# Editing a minibinder against a glyoxalase-like domain protein

The target was a glyoxalase-like domain-containing protein from the Terrabacteria group.

Target sequence: MVAFVKSVTFDCAEPLRLATFWAAALGSNVDEDSTDERAWVEPAGWGGPTLWFQPVPEAKTAKNRQHFDLRTMDTVEAEVERLVALGATVTGGDGDLVVMADPEGNEFCVES

Starting binder: GKVLKGSSVDVKKGETAKVYINGELLMDKVNKVEATDTPSYQPIKTKNHEFFLKYVNGKLSLLDEDKEEITSVVFEKEDGVVTLYYEYDD

Structure prediction before any mutation:
């Protein structure tokens, strides 16, 4: 029997804060049972894994070796502006593919 | 069950959404989220085409490959299950 991806876990400093960013970014909610010790965001009903957020004591010291590619139904420019307003930052890329970081520095890409 | 034809249907948290296109079941998922005014999108791929589900303000709709809302979707609601049917000619 083949396994499947159930969830993606973020090791982070501030689980509720980071979960709040990803919920807003993906059109979902932070689960009401979330706490500072454990938070999660269900996918917006239809696809993708559950996102889990757990606190760890160590800081991020290097770029991640995995990242999300987010596909927007709007222009990349419009989605980047929206994500910046939510607390992300632009770290690279150009008009067709922009590299960003979430509020804790986890890299991801935005494309159309 | 209630049968509707149009462009969108209400789907609540805890209800199941199913999608059939040309008779093929392409999605069968429980909605786990409260709706927001930020749209979410899910691609739905057939062999030759890519469609998109859009969810915003409690309403689920189907988009074609050009990201235009399809207005001839048949919706059926029964026992907490919302089913979308779309048929098109090849």
């Amino acid at each position: 029997m083949v396994a499947f991806v159930k969830s993606v876990t973020f090791d982070c400093a501030e689980p509720l804060r980071l979960a709040t960013f990803w919920a807003a970014a993906l059109g979902s909610n932070v689960d009401e049972d979330s706490t500072d010790e454990r938070a999660w965001v269900e996918p917006a009903g239809w696809g993708g894994p559950t996102l889990w957020f757990q606190p760890v004591p160590e800081a991020k010291t290097a770029k991640n070796r995995q990242h999300f590619d987010l596909r927007t139904m709007d222009t990349v420019e419009a989605e980047v502006e929206r994500l910046v307003a939510l607390g992300a930052t632009v770290t690279g890329g150009d008009g067709d593919l922009v590299v960003m970081a979430d509020p804790e520095g986890n890299e991801f890409c935005v494309e159309s | 069950g209630k049968v509707l034809k149009g462009s969108s249907v209400d789907v609540k948290k805890g209800e199941t959404a199913k999608v059939y296109i040309n008779g093929e079941l392409l999605m069968d998922k429980v909605n786990k989220v409260e709706a927001t005014d930020t749209p979410s999108y899910q691609p739905i791929k057939t062999k030759n085409h890519e469609f998109f589900l859009k969810y915003v303000n409690g309403k689920l709709s189907l988009l074609d490959e050009d990201k235009e809302e399809i207005t001839s979707v048949v919706f059926e609601k029964e026992d907490g299950v919302v089913t979308l049917y779309y048929e098109y000619d090849d």

Every structure and outcome here came from computer prediction, with nothing measured in an assay.

## The target's Met73 patch and Trp46 loop

In round 1, F52L was predicted to be damaging, scoring below the starting design, which remained the reference. The binder's Phe52, on strand 5, had rested against target Arg71 and Met73, and with leucine the complex could not be modelled with confidence. A flat aromatic ring suits both an arginine and a methionine, and the smaller, branched leucine probably covered them less well.

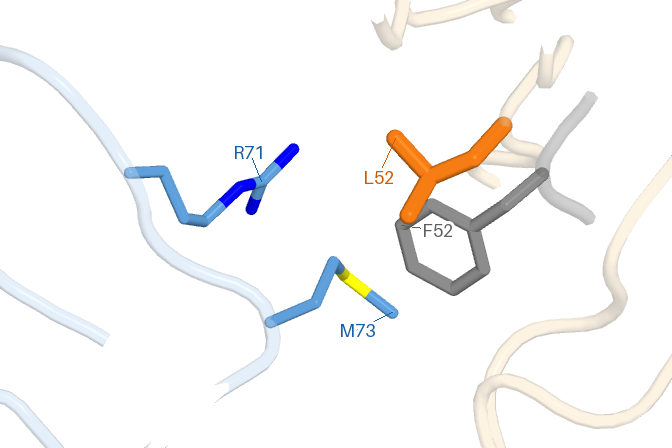
F52L beside target Arg71 and Met73, with the old side chain in gray, the new one in orange and target residues in blue. Dashes in these pictures mark polar contacts in a single prediction; some don't hold up in repeat predictions, and the text doesn't count them.

Round 2 tried Q42N, which was predicted to be tolerated, with no real change. On binder strand 4, Gln42 had touched target Trp46 and Gly47 and hydrogen-bonded to the Gly47 backbone. Asparagine, one carbon shorter, kept only the Trp46 contact. That hydrogen bond seemed dispensable, though the edit was not kept.

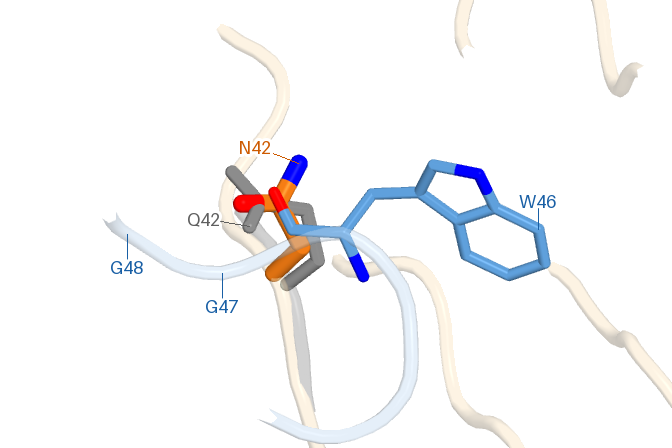
Q42N with target Trp46, Gly47 and Gly48.

A17L+Y41F+Q42V, in round 3, scored level with the reference and was set aside. Binder Leu17 met target Trp46 as alanine had, and Phe41 stayed on target Met73 without the tyrosine hydroxyl. Val42 has no side-chain hydrogen-bonding group and lay against target Gly45 instead. Elsewhere, the binder's Lys29 gained a backbone hydrogen bond to target Trp46, and its Thr36 reached target Ser28, so gains and losses may have cancelled.

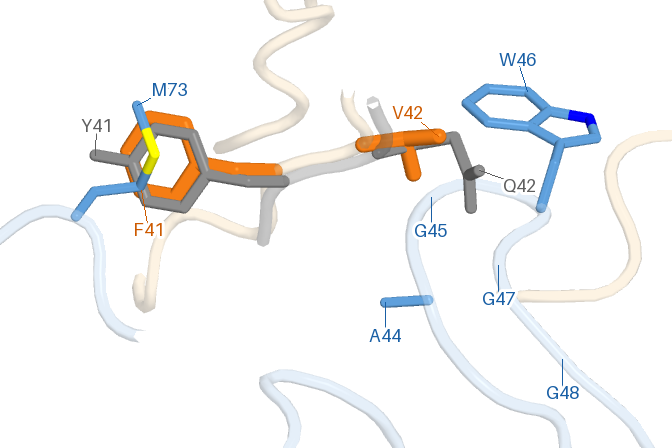
Q42V and Y41F with target Ala44 through Gly48 and Met73.

## Around target Glu42, Arg71 and Met73

The round 4 edit, K32R, was predicted to be neutral. Lys32, in a binder loop, already leaned on target Glu42, and arginine added a salt bridge to that contact. Water competes strongly for exposed charges, which may be why the new pairing brought no benefit. Lysine stayed.

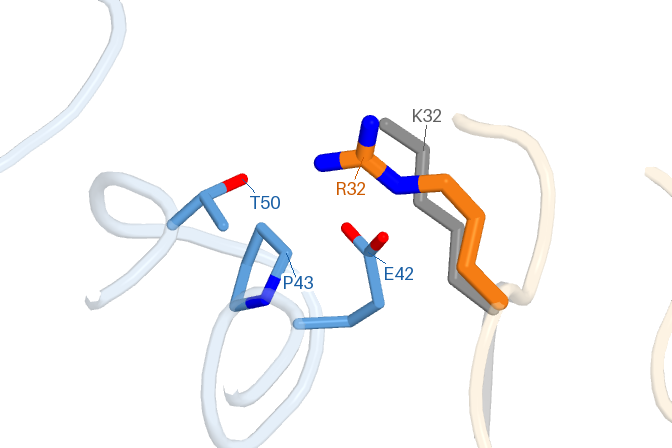
K32R near target Glu42, Pro43 and Thr50.

E50Y scored below the reference in round 5. Glu50, on binder strand 5, had formed a salt bridge with target Arg71, and the tyrosine variant had no reliable placement on the target. Tyrosine can stack against arginine but cannot offset its charge, so this position probably needed the carboxylate.

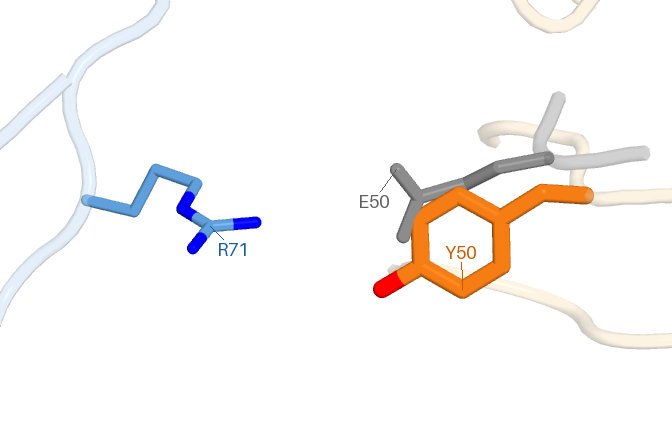
E50Y next to target Arg71.

Round 6 combined K32M+Y41F+K67F and was predicted to be damaging. Binder Lys32 had contacted target Glu42, while Tyr41 and the loop residue Lys67 both touched target Met73. The new arrangement was too uncertain to read. Y41F had been part of a tolerated set in round 3, which pointed loosely toward the lysine replacements, without isolating either.

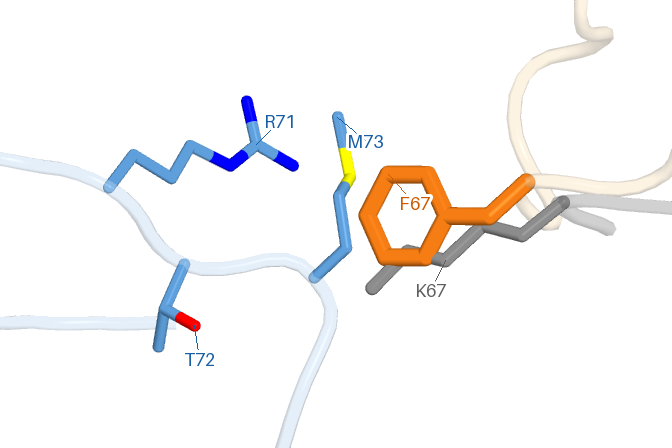
K67F with target Arg71, Thr72 and Met73.

In round 7, Y55D+K67W also scored below the reference, leaving no trustworthy model of the complex. Tyr55, on binder strand 5, had lain against target Trp46, where a short, charged aspartate would be a poor partner. Tryptophan may also have been too bulky to replace the flexible binder Lys67 beside target Met73. Either edit could have been responsible.

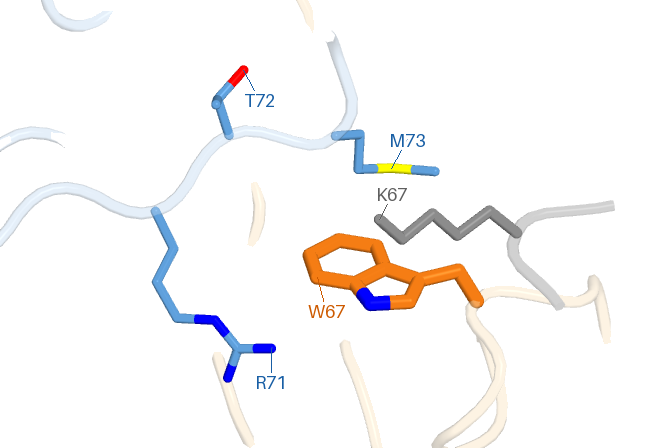
K67W with target Arg71, Thr72 and Met73.

## The binder loop at target Asn29, and strand 4

Round 8 brought E34K+A35P, which was predicted to be advantageous and became the reference. Binder Lys34 kept the same contact and backbone hydrogen bond with target Asn29 that glutamate had made. Neither alanine nor proline at binder position 35 touched the target consistently, so contacts did not explain the gain. Proline might have stiffened the loop, or lysine might have suited this acidic target, but the edits were never separated.

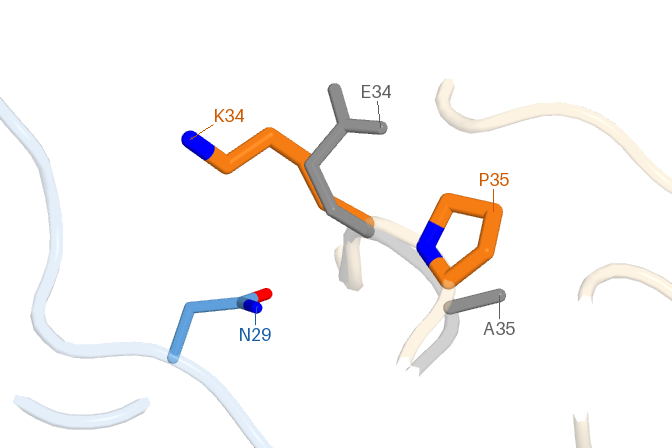
E34K and A35P near target Asn29.

Q42N returned in round 9 and was again predicted to be tolerated, scoring alongside the new reference. Binder Asn42 exchanged glutamine's hydrogen bond to the target Gly47 backbone for one to Gly45. It touched both glycines but no longer Trp46. This looked like an even trade, and glutamine was retained.

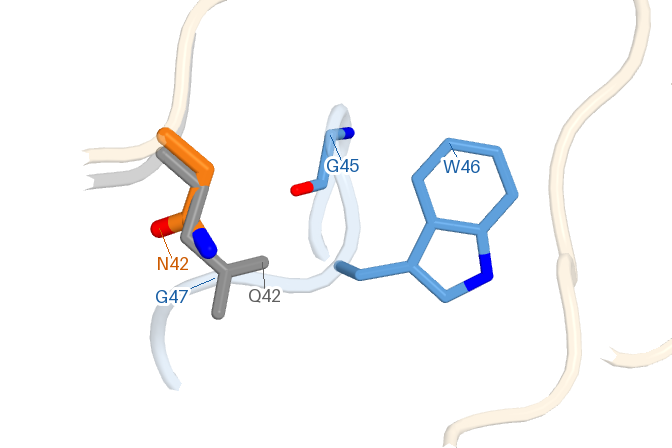
Q42N with target Gly45, Trp46 and Gly47.

For round 10, S40D+Y41L+F52V scored far below the reference. Binder Ser40, on strand 4, had hydrogen-bonded to the target Gly45 backbone, Tyr41 had contacted target Met73, and Phe52 had covered target Arg71 and Met73. No dependable binding mode emerged afterwards. Losing both rings plausibly stripped the Met73 patch, in line with round 1, and aspartate would have lacked serine's hydrogen-bond donor. Their separate costs were unknown.

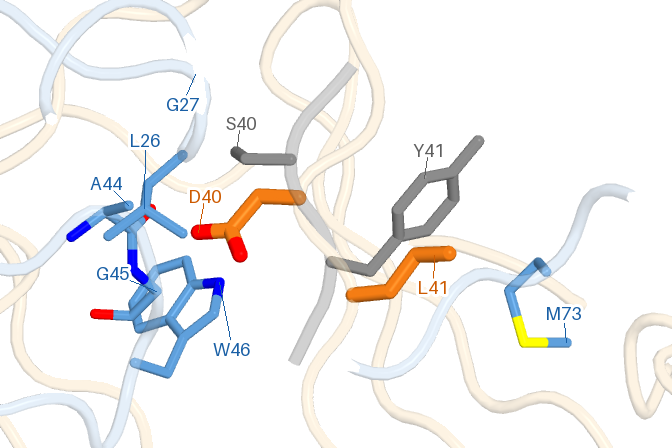
S40D and Y41L with target Leu26, Gly27, Ala44 through Trp46, and Met73.

## The binder surface facing target Gly45 and Trp46

L60F, in round 11, was predicted to make little difference and was not adopted. Leu60, on binder strand 6, had contacted target Trp46, whereas phenylalanine only grazed target Gly45. Binder Val11 and Tyr55 also lost Trp46, and Gln42 lost its hydrogen bond to target Gly47 while gaining contact with Gly45. This side of the interface appeared able to rearrange at little cost.

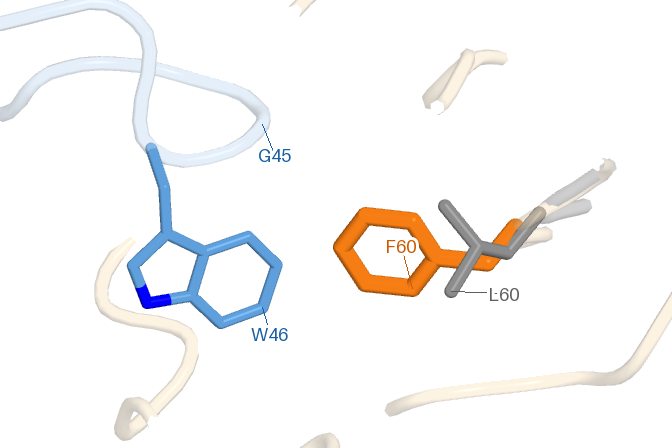
L60F near target Gly45 and Trp46.

In round 12, N31F+V33F+N57K was predicted to be severely damaging. On binder strand 3, Phe31 touched target Trp46 as asparagine had. Binder loop residue Val33 had only brushed target Ser28, Asn29 and Pro43, while Phe33 pressed against Pro43, Ala44 and Gly45. Binder position 57 had no lasting contact either way.

The binder's Ser40 gained a hydrogen bond to the target Ala44 backbone and its Leu53 reached Trp46, but its Val11 lost Trp46 and its Gln42 lost the bond to Gly47. Similar losses had been harmless in round 11, so the contacts did not fully explain the drop. The larger rings may have pushed the target loop into a less favorable fit.

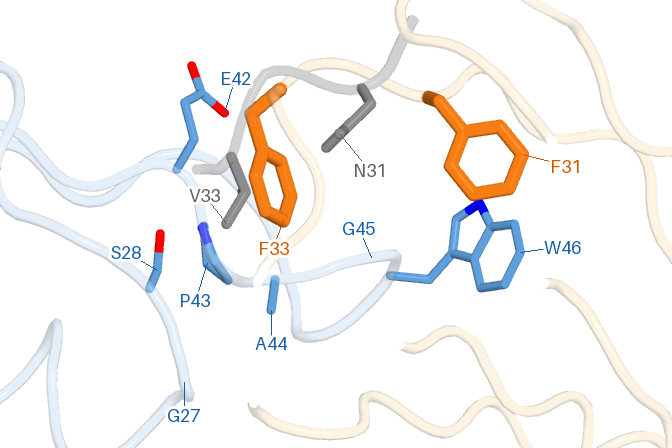
V33F and N31F with target Gly27, Ser28 and Glu42 through Trp46.

Round 13, D28E+Y55V+E69V, scored above the reference and replaced it. Binder Val55 still contacted target Trp46, so an aromatic ring was evidently not required there. Binder positions 28, on strand 3, and 69, in a loop, made no persistent contact before or after. Binder Thr36 gained a hydrogen bond to the target Gly27 backbone and contact with Ser28. A small shift in seating may have helped, though no single edit could be credited.

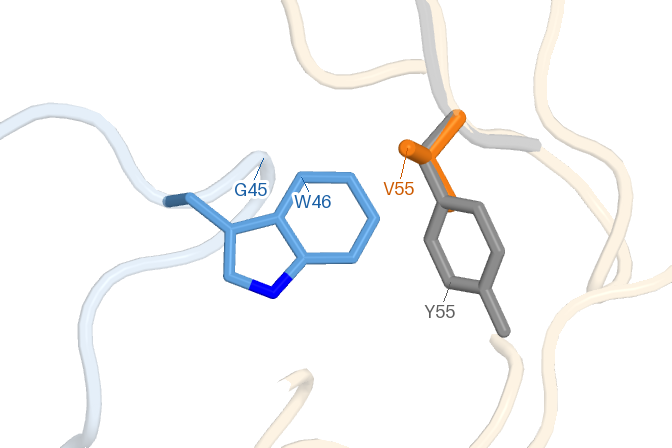
Y55V beside target Gly45 and Trp46.

N31F+V33L+S40L was predicted to be very damaging in round 14, and the binder's position became uncertain. In the reference, binder Asn31 had touched target Trp46, Val33 had touched target Glu42, and Ser40 had sat against target Ala44 while hydrogen-bonding to the Gly45 backbone. All the replacements were larger, and leucine removed the serine hydroxyl. Crowding was a plausible cause, as in round 12, but N31F was never tested alone.

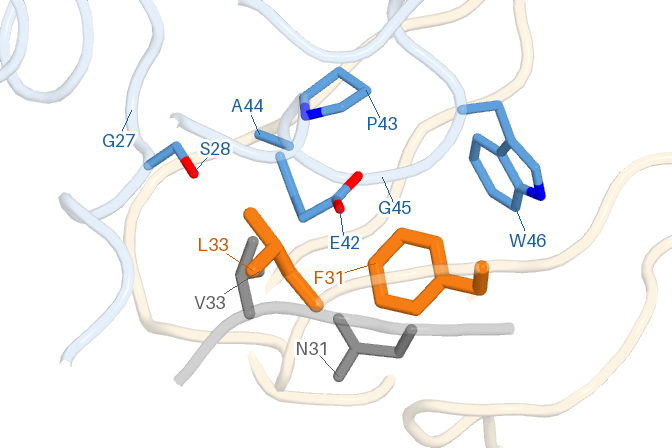
V33L and N31F with target Gly27, Ser28 and Glu42 through Trp46.

## Binder positions 42 and 43

In round 15, Q42N was predicted to be advantageous, and it was carried into the reference. Binder Gln42 had touched target Gly47 and hydrogen-bonded to its backbone. Asn42 bonded to the backbone of target Gly45 and Trp46 and nestled against Trp46 and Gly47.

Binder Val33 also reached target Ala44, Thr36 touched target Gly27, and Ser40 bonded to the target Leu26 backbone, while binder Val11 and Leu60 left Trp46. Since this edit had been neutral twice, its benefit seemed to depend on the background. The round 13 edits may have positioned the shorter amide to engage the loop more closely.

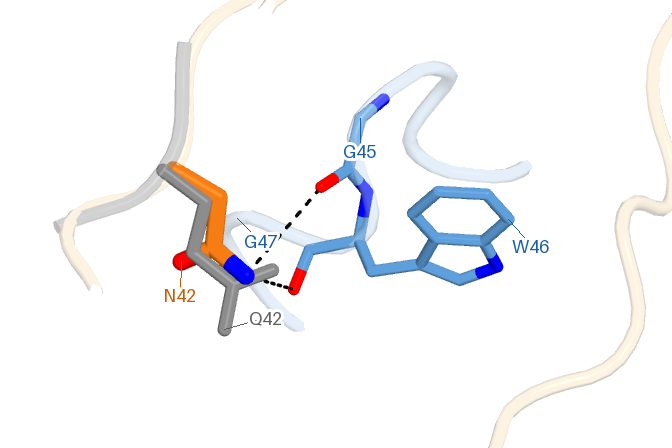
Q42N with target Gly45, Trp46 and Gly47.

P43E scored far below the reference in round 16. Pro43, on binder strand 4, had made no regular contact with the target. Glutamate formed a salt bridge with target Arg71, but the neighboring binder Asn42 lost its hydrogen bond to the target Gly45 backbone. Proline restricts the backbone and may have been holding Asn42 in place, a role the new charge pair could not replace.

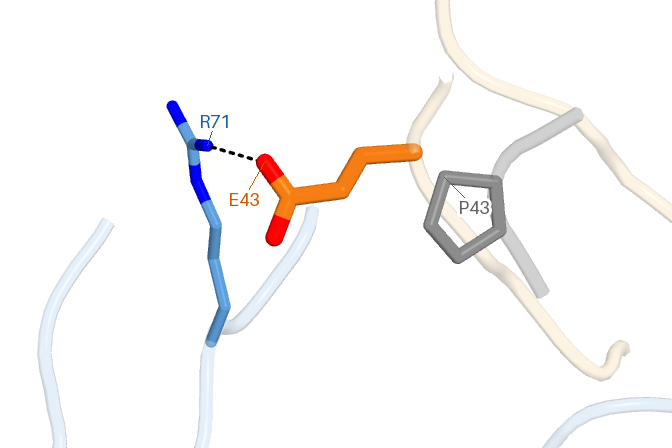
P43E with target Arg71.

## What this target wants from a binder

The best design was the round 15 reference, carrying D28E+E34K+A35P+Q42N+Y55V+E69V. It scored far above the start, with a confidently predicted interface.

Final binder: GKVLKGSSVDVKKGETAKVYINGELLMEKVNKVKPTDTPSYNPIKTKNHEFFLKVVNGKLSLLDEDKEVITSVVFEKEDGVVTLYYEYDD

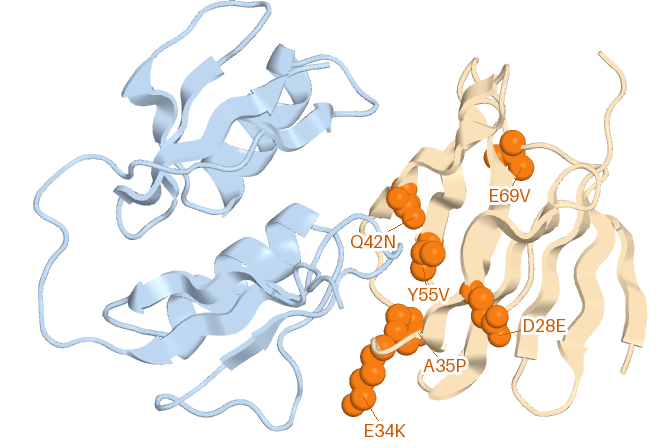
The final complex, with the target in pale blue, the binder in pale orange and side chains that differ from the start as orange spheres.

The predictions favored surrounding target Trp46 with binder Ala17, Met27, Lys29 and Asn31, plus a backbone hydrogen bond from Val30. They also favored small polar side chains that reach exposed target backbone: binder Asn42 at Gly45 and Trp46, Thr36 at Gly27, and Ser40 at Leu26. Valine sufficed at binder position 55, ending up beside target Gly45, and the binder loop containing Lys34 and Pro35 held target Asn29 through a backbone hydrogen bond.

At target Arg71 and Met73, the models preferred an acid at binder position 50 and an aromatic ring at 52, with binder Tyr41 and Lys67 also lining Met73. Positive side chains faced target acids, with binder Lys32 at Glu42 and Lys13 at Glu32.

The predictions argued against shrinking binder Phe52, removing the charge of Glu50 or replacing Pro43 with glutamate. More tentatively, because those edits came in groups, they disfavored bulk at binder positions 31, 33, 40 and 67 and aspartate at 40 or 55. Neither edit that introduced a salt bridge improved the design, so such a contact alone was a poor guide to predicted binding.